Engineer: The target is a DUF433 domain-containing protein from an Anaerolineae bacterium.

Target sequence: MSRETEYFSMTYIERKPNTTMYRVKGKGVTVAFLVDYIDDPEWPVARIAKAYGLTPAEIHAAWAFYYDHQAEIDEARRRNHEFYESLPSYREYFERKQRETNNEERSEER

Starting nanobody, numbered sequentially: EVQLVESGGGLVQAGGSLRLSCAASGSIAGVAFIGWYRQAPGKQRVVVASINGKGRKKYSNSVKGRFTISRDNAKNTVYLQMNSLKPEDTAVYYCWLGGQTGRSYWGQGTQVTVSS

In silico complex, binder last:
């Protein structure tokens, strides 16, 4: 590789330490949330940008990040999709949220 | 941390309408799943409705056609429009936010009482 090659790095995606949730930097929107919009003809980038207060660069960066991390993000999306789209019973929901809450608290410990 | 405050409950006659609101202290724009549950006296809490980020709505069979869930991301608020209310709809109604945000939150509940 040429020593004269310039490389550019742009930081669009962040996570809190010890978590698995990837977000657009400075925003509350996750990469996993934006994956639902890939190739949706009803949701062009301009509509996504307006609806969620994002720039086209942020949206495309989230999608690019997803393609580099597909297995991790798809597994989380699959589990959430199967669970929440089924209208789970309160018992099923509560047991799942208890496990998620315990994991999140551990991930946020110093 | 996000706090949720439900409002809009109250006493209403059968056949009437109420609109519940759930105000979030933070942004709900990236929340993949939002819903309403209810708990009738002496019964378990059950799901009523959910909405995802694209606006896909799902309802329990007991409320289909009468209740409408919606979200207003600009106001960080979730709504449940309840029409054609029946005494069987009497319950404490709870909103929740969850899914792919890494955190989930429950409100403290708002009472809805439907008199015959």
């Amino acid at each position: 590789m040429s020593r004269e090659t310039e490389y550019f790095s742009m930081t669009y995606i962040e996570r809190k330490p010890n978590t698995t949730m990837y977000r657009v930097k400075g925003k509350g929107v996750t990469v996993a949330f934006l994956v639902d919009y890939i190739d949706d003809p009803e949701w062009p980038v301009a509509r996504i940008a307006k609806a969620y207060g994002l720039t086209p660069a942020e949206i495309h960066a989230a999608w690019a990040f997803y393609y580099d991390h597909q297995a991790e993000i798809d597994e989380a999306r699959r589990r959430n999709h199967e669970f929440y789209e089924s209208l789970p019973s309160y018992r099923e929901y509560f047991e799942r949220k208890q496990r998620e809450t315990n994991n999140e608290e551990r991930s946020e410990e110093r | 941390e996000v706090q949720l405050v439900e409002s809009g409950g109250g006493l209403v006659q059968a056949g009437g309408s109420l609109r519940l609101s759930c105000a979030a202290s933070g942004s709900i724009a990236g929340v993949a799943f939002i819903g309403w549950y209810r708990q009738a006296p002496g019964k378990q809490r059950v799901v009523v409705a959910s909405i995802n980020g694209k606006g896909r709505k799902k309802y329990s069979n007991s409320v289909k056609g009468r209740f409408t869930i919606s979200r207003d991301n600009a106001k960080n608020t979730v709504y449940l429009q309840m029409n054609s209310l029946k005494p069987e709809d009497t319950a404490v109604y709870y909103c929740w936010l969850g899914g792919q945000t890494g955190r989930s939150y429950w409100g403290q509940g708002t009472q809805v009482t439907v008199s015959s």

Analyst: All structures and outcomes here are computed predictions of the interface, not measurements.

Engineer: In round one, do Ala32Trp in CDR1 and Gly99Phe in CDR3 make the nanobody bind better?

Analyst: No, predicted binding stays about the same, so the starting design remains the baseline. Binder position 32 trades a graze of target Phe33 for packing on target Asn80 and His81. Binder Gly99 brushes target Asn80 and Tyr84, while its aromatic replacement finds no steady partner.

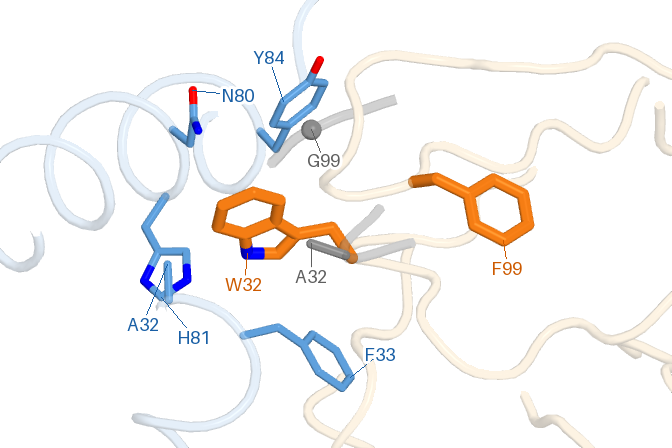
Ala32Trp and Gly99Phe near target Phe33, Asn80, His81 and Tyr84, with old side chains gray, new ones orange and target residues blue. Each close-up shows one of several predicted models, with close polar atoms joined by dashes; the description keeps to bonds found in a majority of the models.

Engineer: True or false: Thr101Asp in CDR3 changes binding very little.

Analyst: False; predicted binding improves, making this the baseline. The pose shifts, and a backbone hydrogen bond to target Arg23 becomes a salt bridge. Pairing a carboxylate with that positive side chain probably helps.

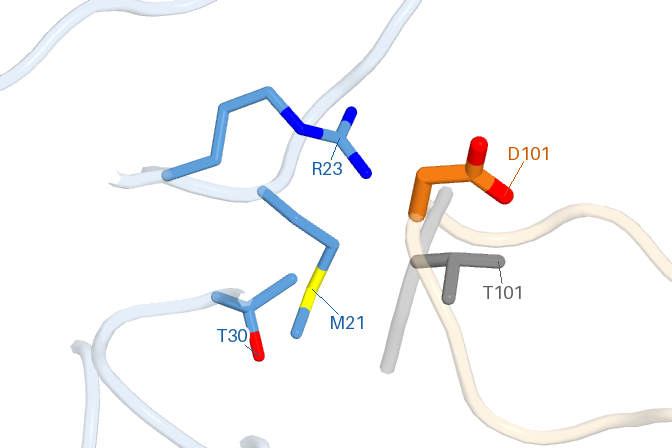
Thr101Asp with target Met21, Arg23 and Thr30.

Engineer: With Ser50Pro and Lys58Thr in CDR2, does the binder hold on as well as before?

Analyst: No, it is predicted to hold on far less well, so both are dropped. Binder Ser50 skims target Tyr84 and Leu87, and binder Lys58 forms a salt bridge and hydrogen bond with target Glu85. The variant cannot be placed confidently. Proline may distort the strand, or the lost charge may matter.

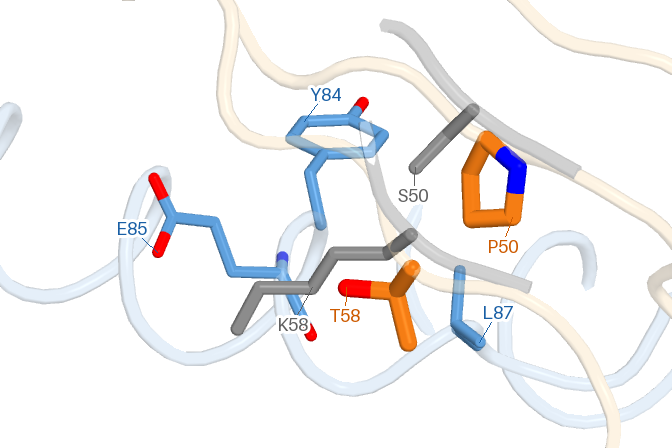
Ser50Pro and Lys58Thr laid onto the earlier pose, with target Tyr84, Glu85 and Leu87.

Engineer: Is binding better after Phe33Leu in CDR1 and Asn52Leu in CDR2, or not?

Analyst: It's predicted to be far worse, and the baseline stays. Binder Phe33 rests against target Asn80, His81, Tyr84 and Glu85, while binder Asn52 just reaches that glutamate. With no reliable pose and two edits together, neither leucine can be singled out.

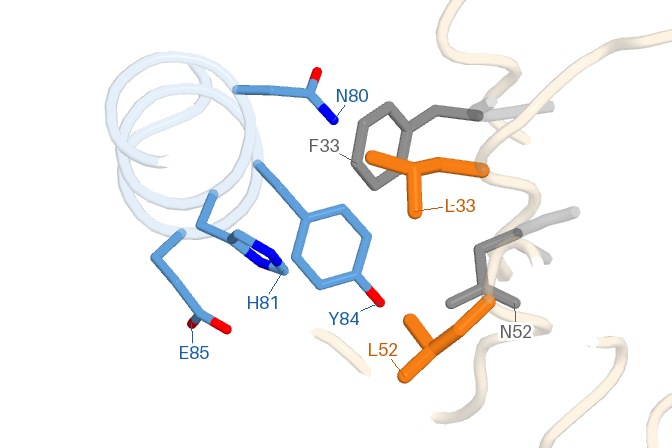
Phe33Leu and Asn52Leu with target Asn80, His81, Tyr84 and Glu85.

Engineer: Does Gly30Asp in CDR1 improve binding?

Analyst: No, predicted binding is far worse, so it is discarded. The glycine lightly touches target Val29, Phe33 and Tyr52. The variant has no dependable pose, but a charged side chain plausibly fits poorly beside that largely nonpolar patch.

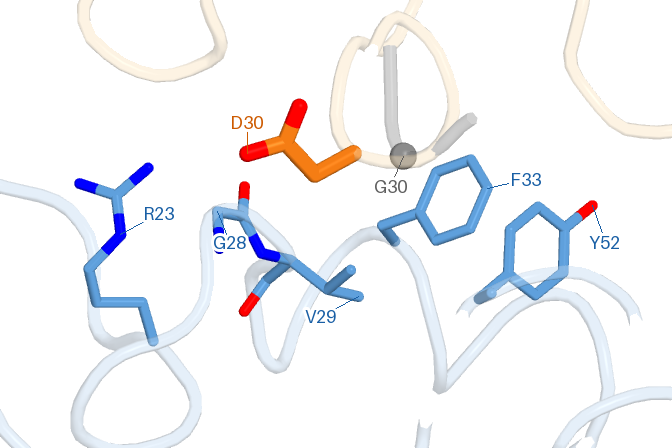
Gly30Asp laid onto the earlier pose, with target Val29, Phe33 and Tyr52.

Engineer: True or false: Ala32Pro and Ile34Met in CDR1, plus Gly99Arg, change binding very little.

Analyst: False; predicted binding deteriorates sharply, and none is kept. Binder Ala32 sits against target Phe33, binder Gly99 grazes target Tyr84, and binder Ile34 has no steady contact. No convincing pose emerges. Arginine might crowd the interface, but its effect isn't isolated.

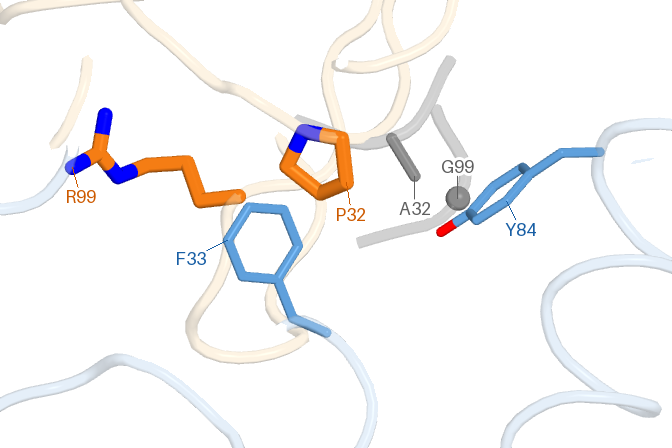
Ala32Pro and Gly99Arg with target Phe33 and Tyr84.

Engineer: Does a variant with Trp96Phe and Ser104Val in CDR3 hold on as well?

Analyst: No, it is predicted to hold on less well, so the baseline stands. Binder position 96 keeps target Tyr84 but swaps target Tyr93 for Leu87. Binder position 104 goes from brushing target Lys97 to packing on target Phe83 and Tyr93, with a backbone hydrogen bond to the latter. The shifted pose loses contacts with target His81 and Glu85, perhaps outweighing those gains.

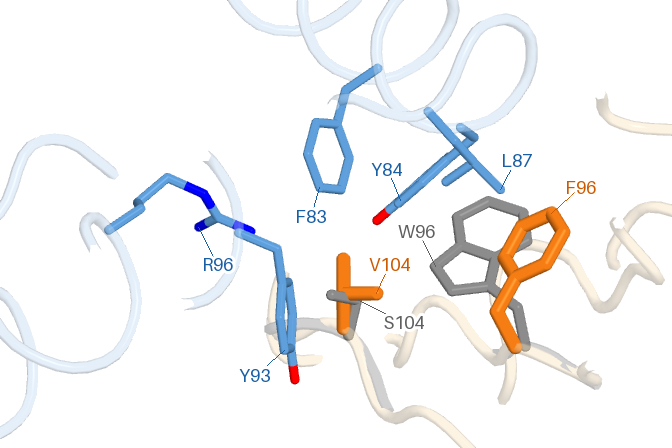
Trp96Phe and Ser104Val with target Phe83, Tyr84, Leu87 and Tyr93, the old binder laid onto the new pose.

Engineer: Is binding better after Phe33Leu with Lys57Thr in CDR2?

Analyst: Not better; it's about unchanged in the prediction, and neither is kept. Leucine retains only target Tyr84 among the ring's partners, and binder position 57 has no steady contact either way. The pose shifts, with binder Trp96 gaining target Leu87 and binder Lys58 losing contacts. This suggests Phe33Leu alone doesn't explain round four.

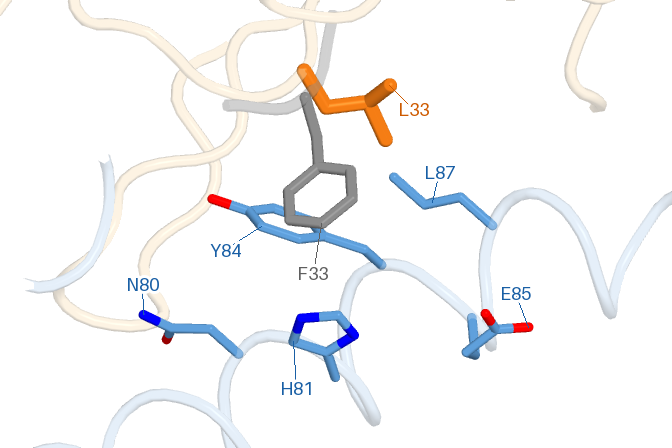
Phe33Leu with target Asn80, His81, Tyr84, Glu85 and Leu87.

Engineer: Does Ile34Ala make it bind better?

Analyst: No, modelled binding is worse, so isoleucine stays. Neither side chain steadily touches the target, yet the pose shifts and binder Lys58 leaves target Leu87. The larger side chain may support CDR1 from within.

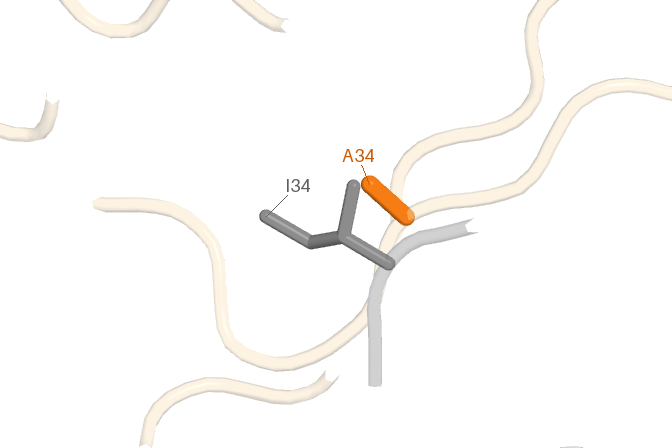
Ile34Ala, with no target residue close enough to draw.

Engineer: True or false: Arg103Tyr in CDR3 changes binding very little.

Analyst: True, as predicted, and the baseline stays. A faint contact with target Lys97 gives way to one with target Asn18, suggesting neither side chain contributes much.

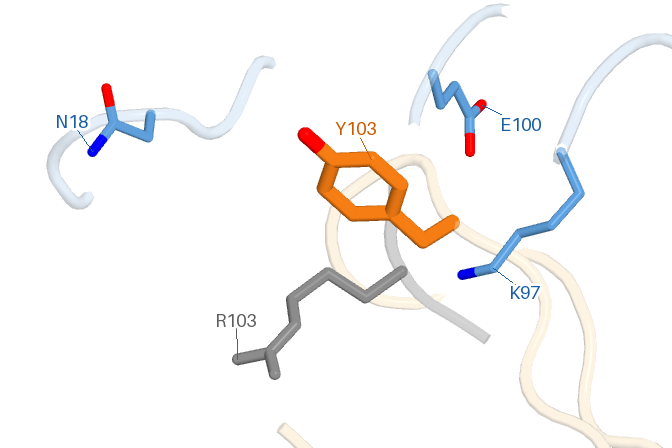
Arg103Tyr with target Asn18, Lys97 and Glu100.

Engineer: With Gly102Leu and Ser104Leu in CDR3, does it still hold on as well?

Analyst: Yes, and even better in the prediction, so both join the baseline. The old residues only skim the target. In a shifted pose, binder Leu102 packs on target Asn80 and Phe83, and binder Leu104 on target Tyr84 and Tyr93, with a backbone hydrogen bond to the latter. Covering this aromatic helical surface probably helps, though new hydrogen bonds to target Thr20 and Tyr84 may contribute.

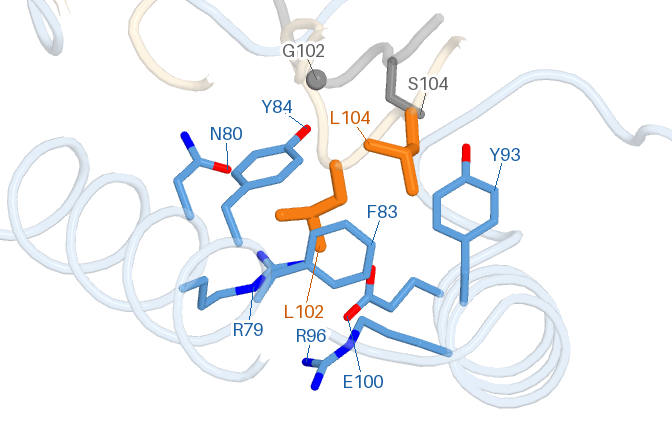
Gly102Leu and Ser104Leu with target Asn80, Phe83, Tyr84 and Tyr93, the old binder laid onto the new pose.

Engineer: Is binding better after Asp101Ala, or not?

Analyst: It's predicted to be worse, so aspartate stays. In this baseline it hydrogen-bonds to target Thr20, whereas alanine only grazes target Asn80 and Glu100. The pose shifts and neighbouring binder residues lose contacts with target Thr30 and Tyr84, so aspartate may help position the loop.

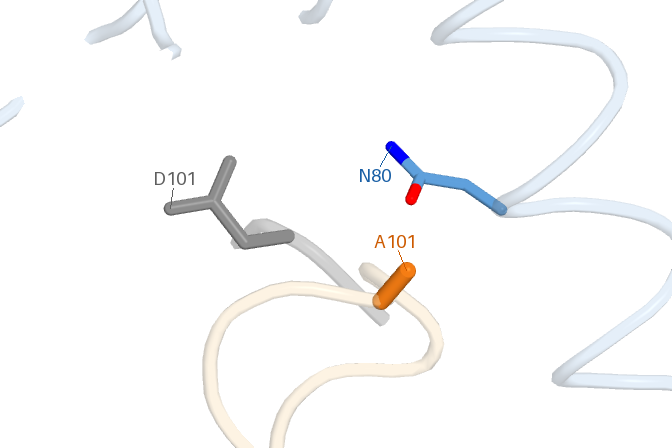
Asp101Ala with target Asn80, the old binder laid onto the new pose.

Engineer: Do Ala32Pro, Phe33Leu and Asn52Asp together improve binding?

Analyst: Yes, predicted binding goes up, and all three carry forward. Proline keeps alanine's packing on target Phe33, leucine keeps target Tyr84 but loses Asn80 and His81, and binder position 52 has no steady partner either way. Elsewhere, binder Asp101 regains its salt bridge with target Arg23. Proline might stiffen CDR1 usefully, but no single edit can take the credit.

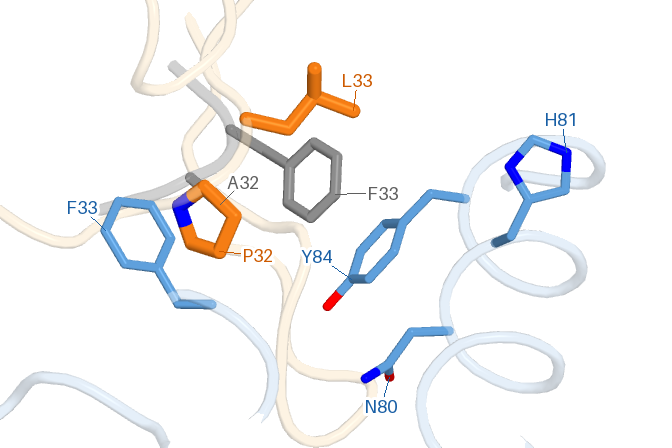
Ala32Pro and Phe33Leu with target Phe33, Asn80, His81 and Tyr84.

Engineer: True or false: Lys54Tyr in CDR2 changes binding very little.

Analyst: False; computed binding deteriorates greatly, so lysine stays. It forms a salt bridge with target Asp40, hydrogen-bonds to the backbone of target Asp36, and lies against target Tyr37 and Trp43. Tyrosine yields no trustworthy pose, probably because this acidic, aromatic site suits a flexible chain with a positive tip.

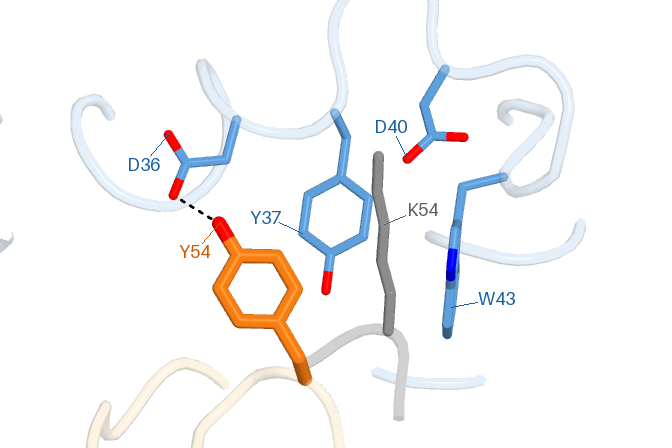
Lys54Tyr with target Asp36, Tyr37, Asp40 and Trp43.

Engineer: Does the Gly30Val, Pro32Ile and Lys54Leu variant hold on as well?

Analyst: No, it is expected to hold on far less well, and is dropped. Its placement is uncertain. Leucine cannot replace lysine's salt bridge to target Asp40, and the branched CDR1 side chains might crowd target Phe33, which both old residues touch. Any of these could contribute.

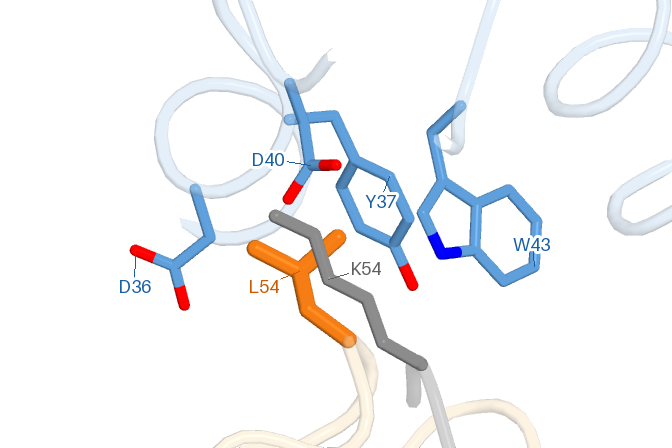
Lys54Leu with target Asp36, Tyr37, Asp40 and Trp43.

Engineer: Is binding better after Ala29Met in CDR1, with Leu33Phe and Gly99Ala?

Analyst: No, it's predicted to be worse, and the baseline holds. Binder position 29 goes from grazing target Ala51 to packing on target Tyr52, while the other two keep their contacts with target Tyr84. Those contacts don't explain the decline; losses elsewhere, including the salt bridge to target Arg23, might, although one forms with target Asp36.

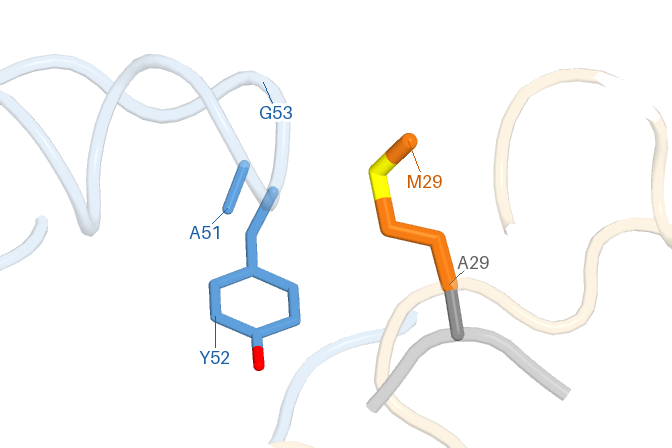
Ala29Met with target Ala51, Tyr52 and Gly53.

Engineer: Does Gly53Ala in CDR2 make it bind better?

Analyst: Yes, predicted binding rises, giving a new baseline. A backbone hydrogen bond to target Tyr52 gives way to packing on target Phe33, whose ring plausibly suits the added methyl. The pose shifts, bringing binder Pro32, Trp96 and Gln100 to target Tyr84, Leu87 and Thr30 respectively, while the salt bridge to target Arg23 is lost.

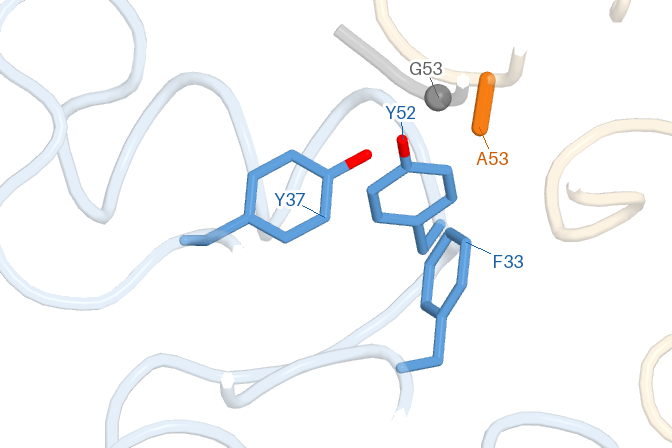
Gly53Ala with target Phe33, Tyr37 and Tyr52.

Engineer: True or false: Gly98Val in CDR3 changes binding very little.

Analyst: True in the prediction, so glycine stays. It only brushes target Phe83 and Tyr84, whereas valine packs on both and on target Leu87. However, binder Gly99 loses its backbone hydrogen bond to target Tyr84, possibly cancelling the gain.

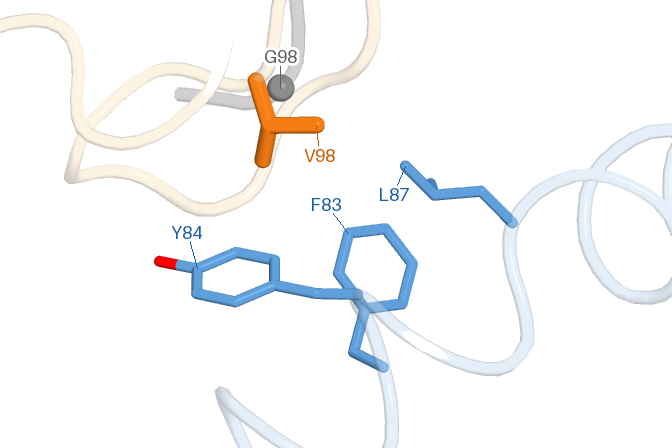
Gly98Val with target Phe83, Tyr84 and Leu87.

Engineer: Does the Ile34Met variant hold on as well as before?

Analyst: Yes, about as well by prediction, so the baseline is unchanged. Neither residue steadily contacts the target. Methionine may supply internal bulk that alanine lacks.

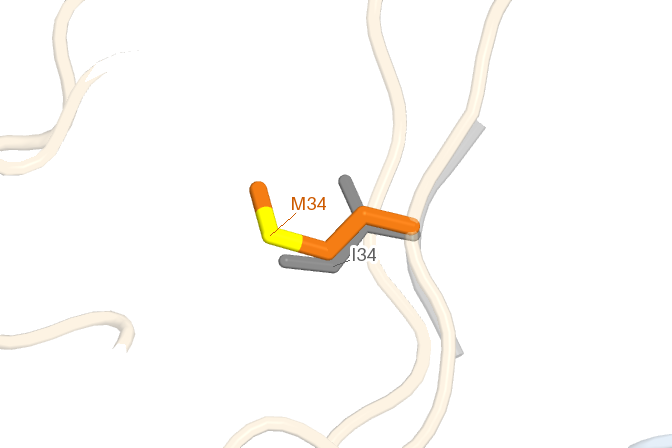
Ile34Met, with no target residue near enough to show.

Engineer: Which design comes out best overall?

Analyst: The one carrying Ala32Pro, Phe33Leu, Asn52Asp, Gly53Ala, Thr101Asp, Gly102Leu and Ser104Leu. Its predicted binding is far better than the starting design's, with moderate confidence in the interface.

Final sequence: EVQLVESGGGLVQAGGSLRLSCAASGSIAGVPLIGWYRQAPGKQRVVVASIDAKGRKKYSNSVKGRFTISRDNAKNTVYLQMNSLKPEDTAVYYCWLGGQDLRLYWGQGTQVTVSS

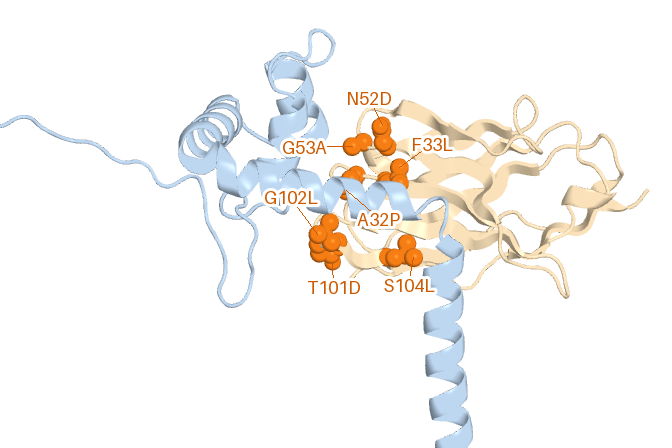
The final complex, with the target pale blue, the binder pale orange and side chains that differ from the start as orange spheres.

Engineer: What does this target want from a binder?

Analyst: The predictions favor nonpolar cover for the target's surface around Phe83, Tyr84, Leu87 and Tyr93, supplied by binder Pro32, Leu33, Trp96, Leu102 and Leu104. Framework residues, including binder Tyr37 and Trp106, extend that cover. They also favor a positive binder Lys54 beside target Asp40 and a small binder Ala53 against target Phe33, with hydrogen bonds from binder Gly99 to target Tyr84 and binder Gln100 to target Thr30. Aspartate beats threonine and alanine at binder position 101, though its contacts vary and don't persist in the final pose.

They argue against replacing binder Lys54, putting aspartate at binder position 30, or shrinking binder Ile34 to alanine. Extra packing alone is not enough, since several variants gain it, lose contacts elsewhere, and show no predicted improvement.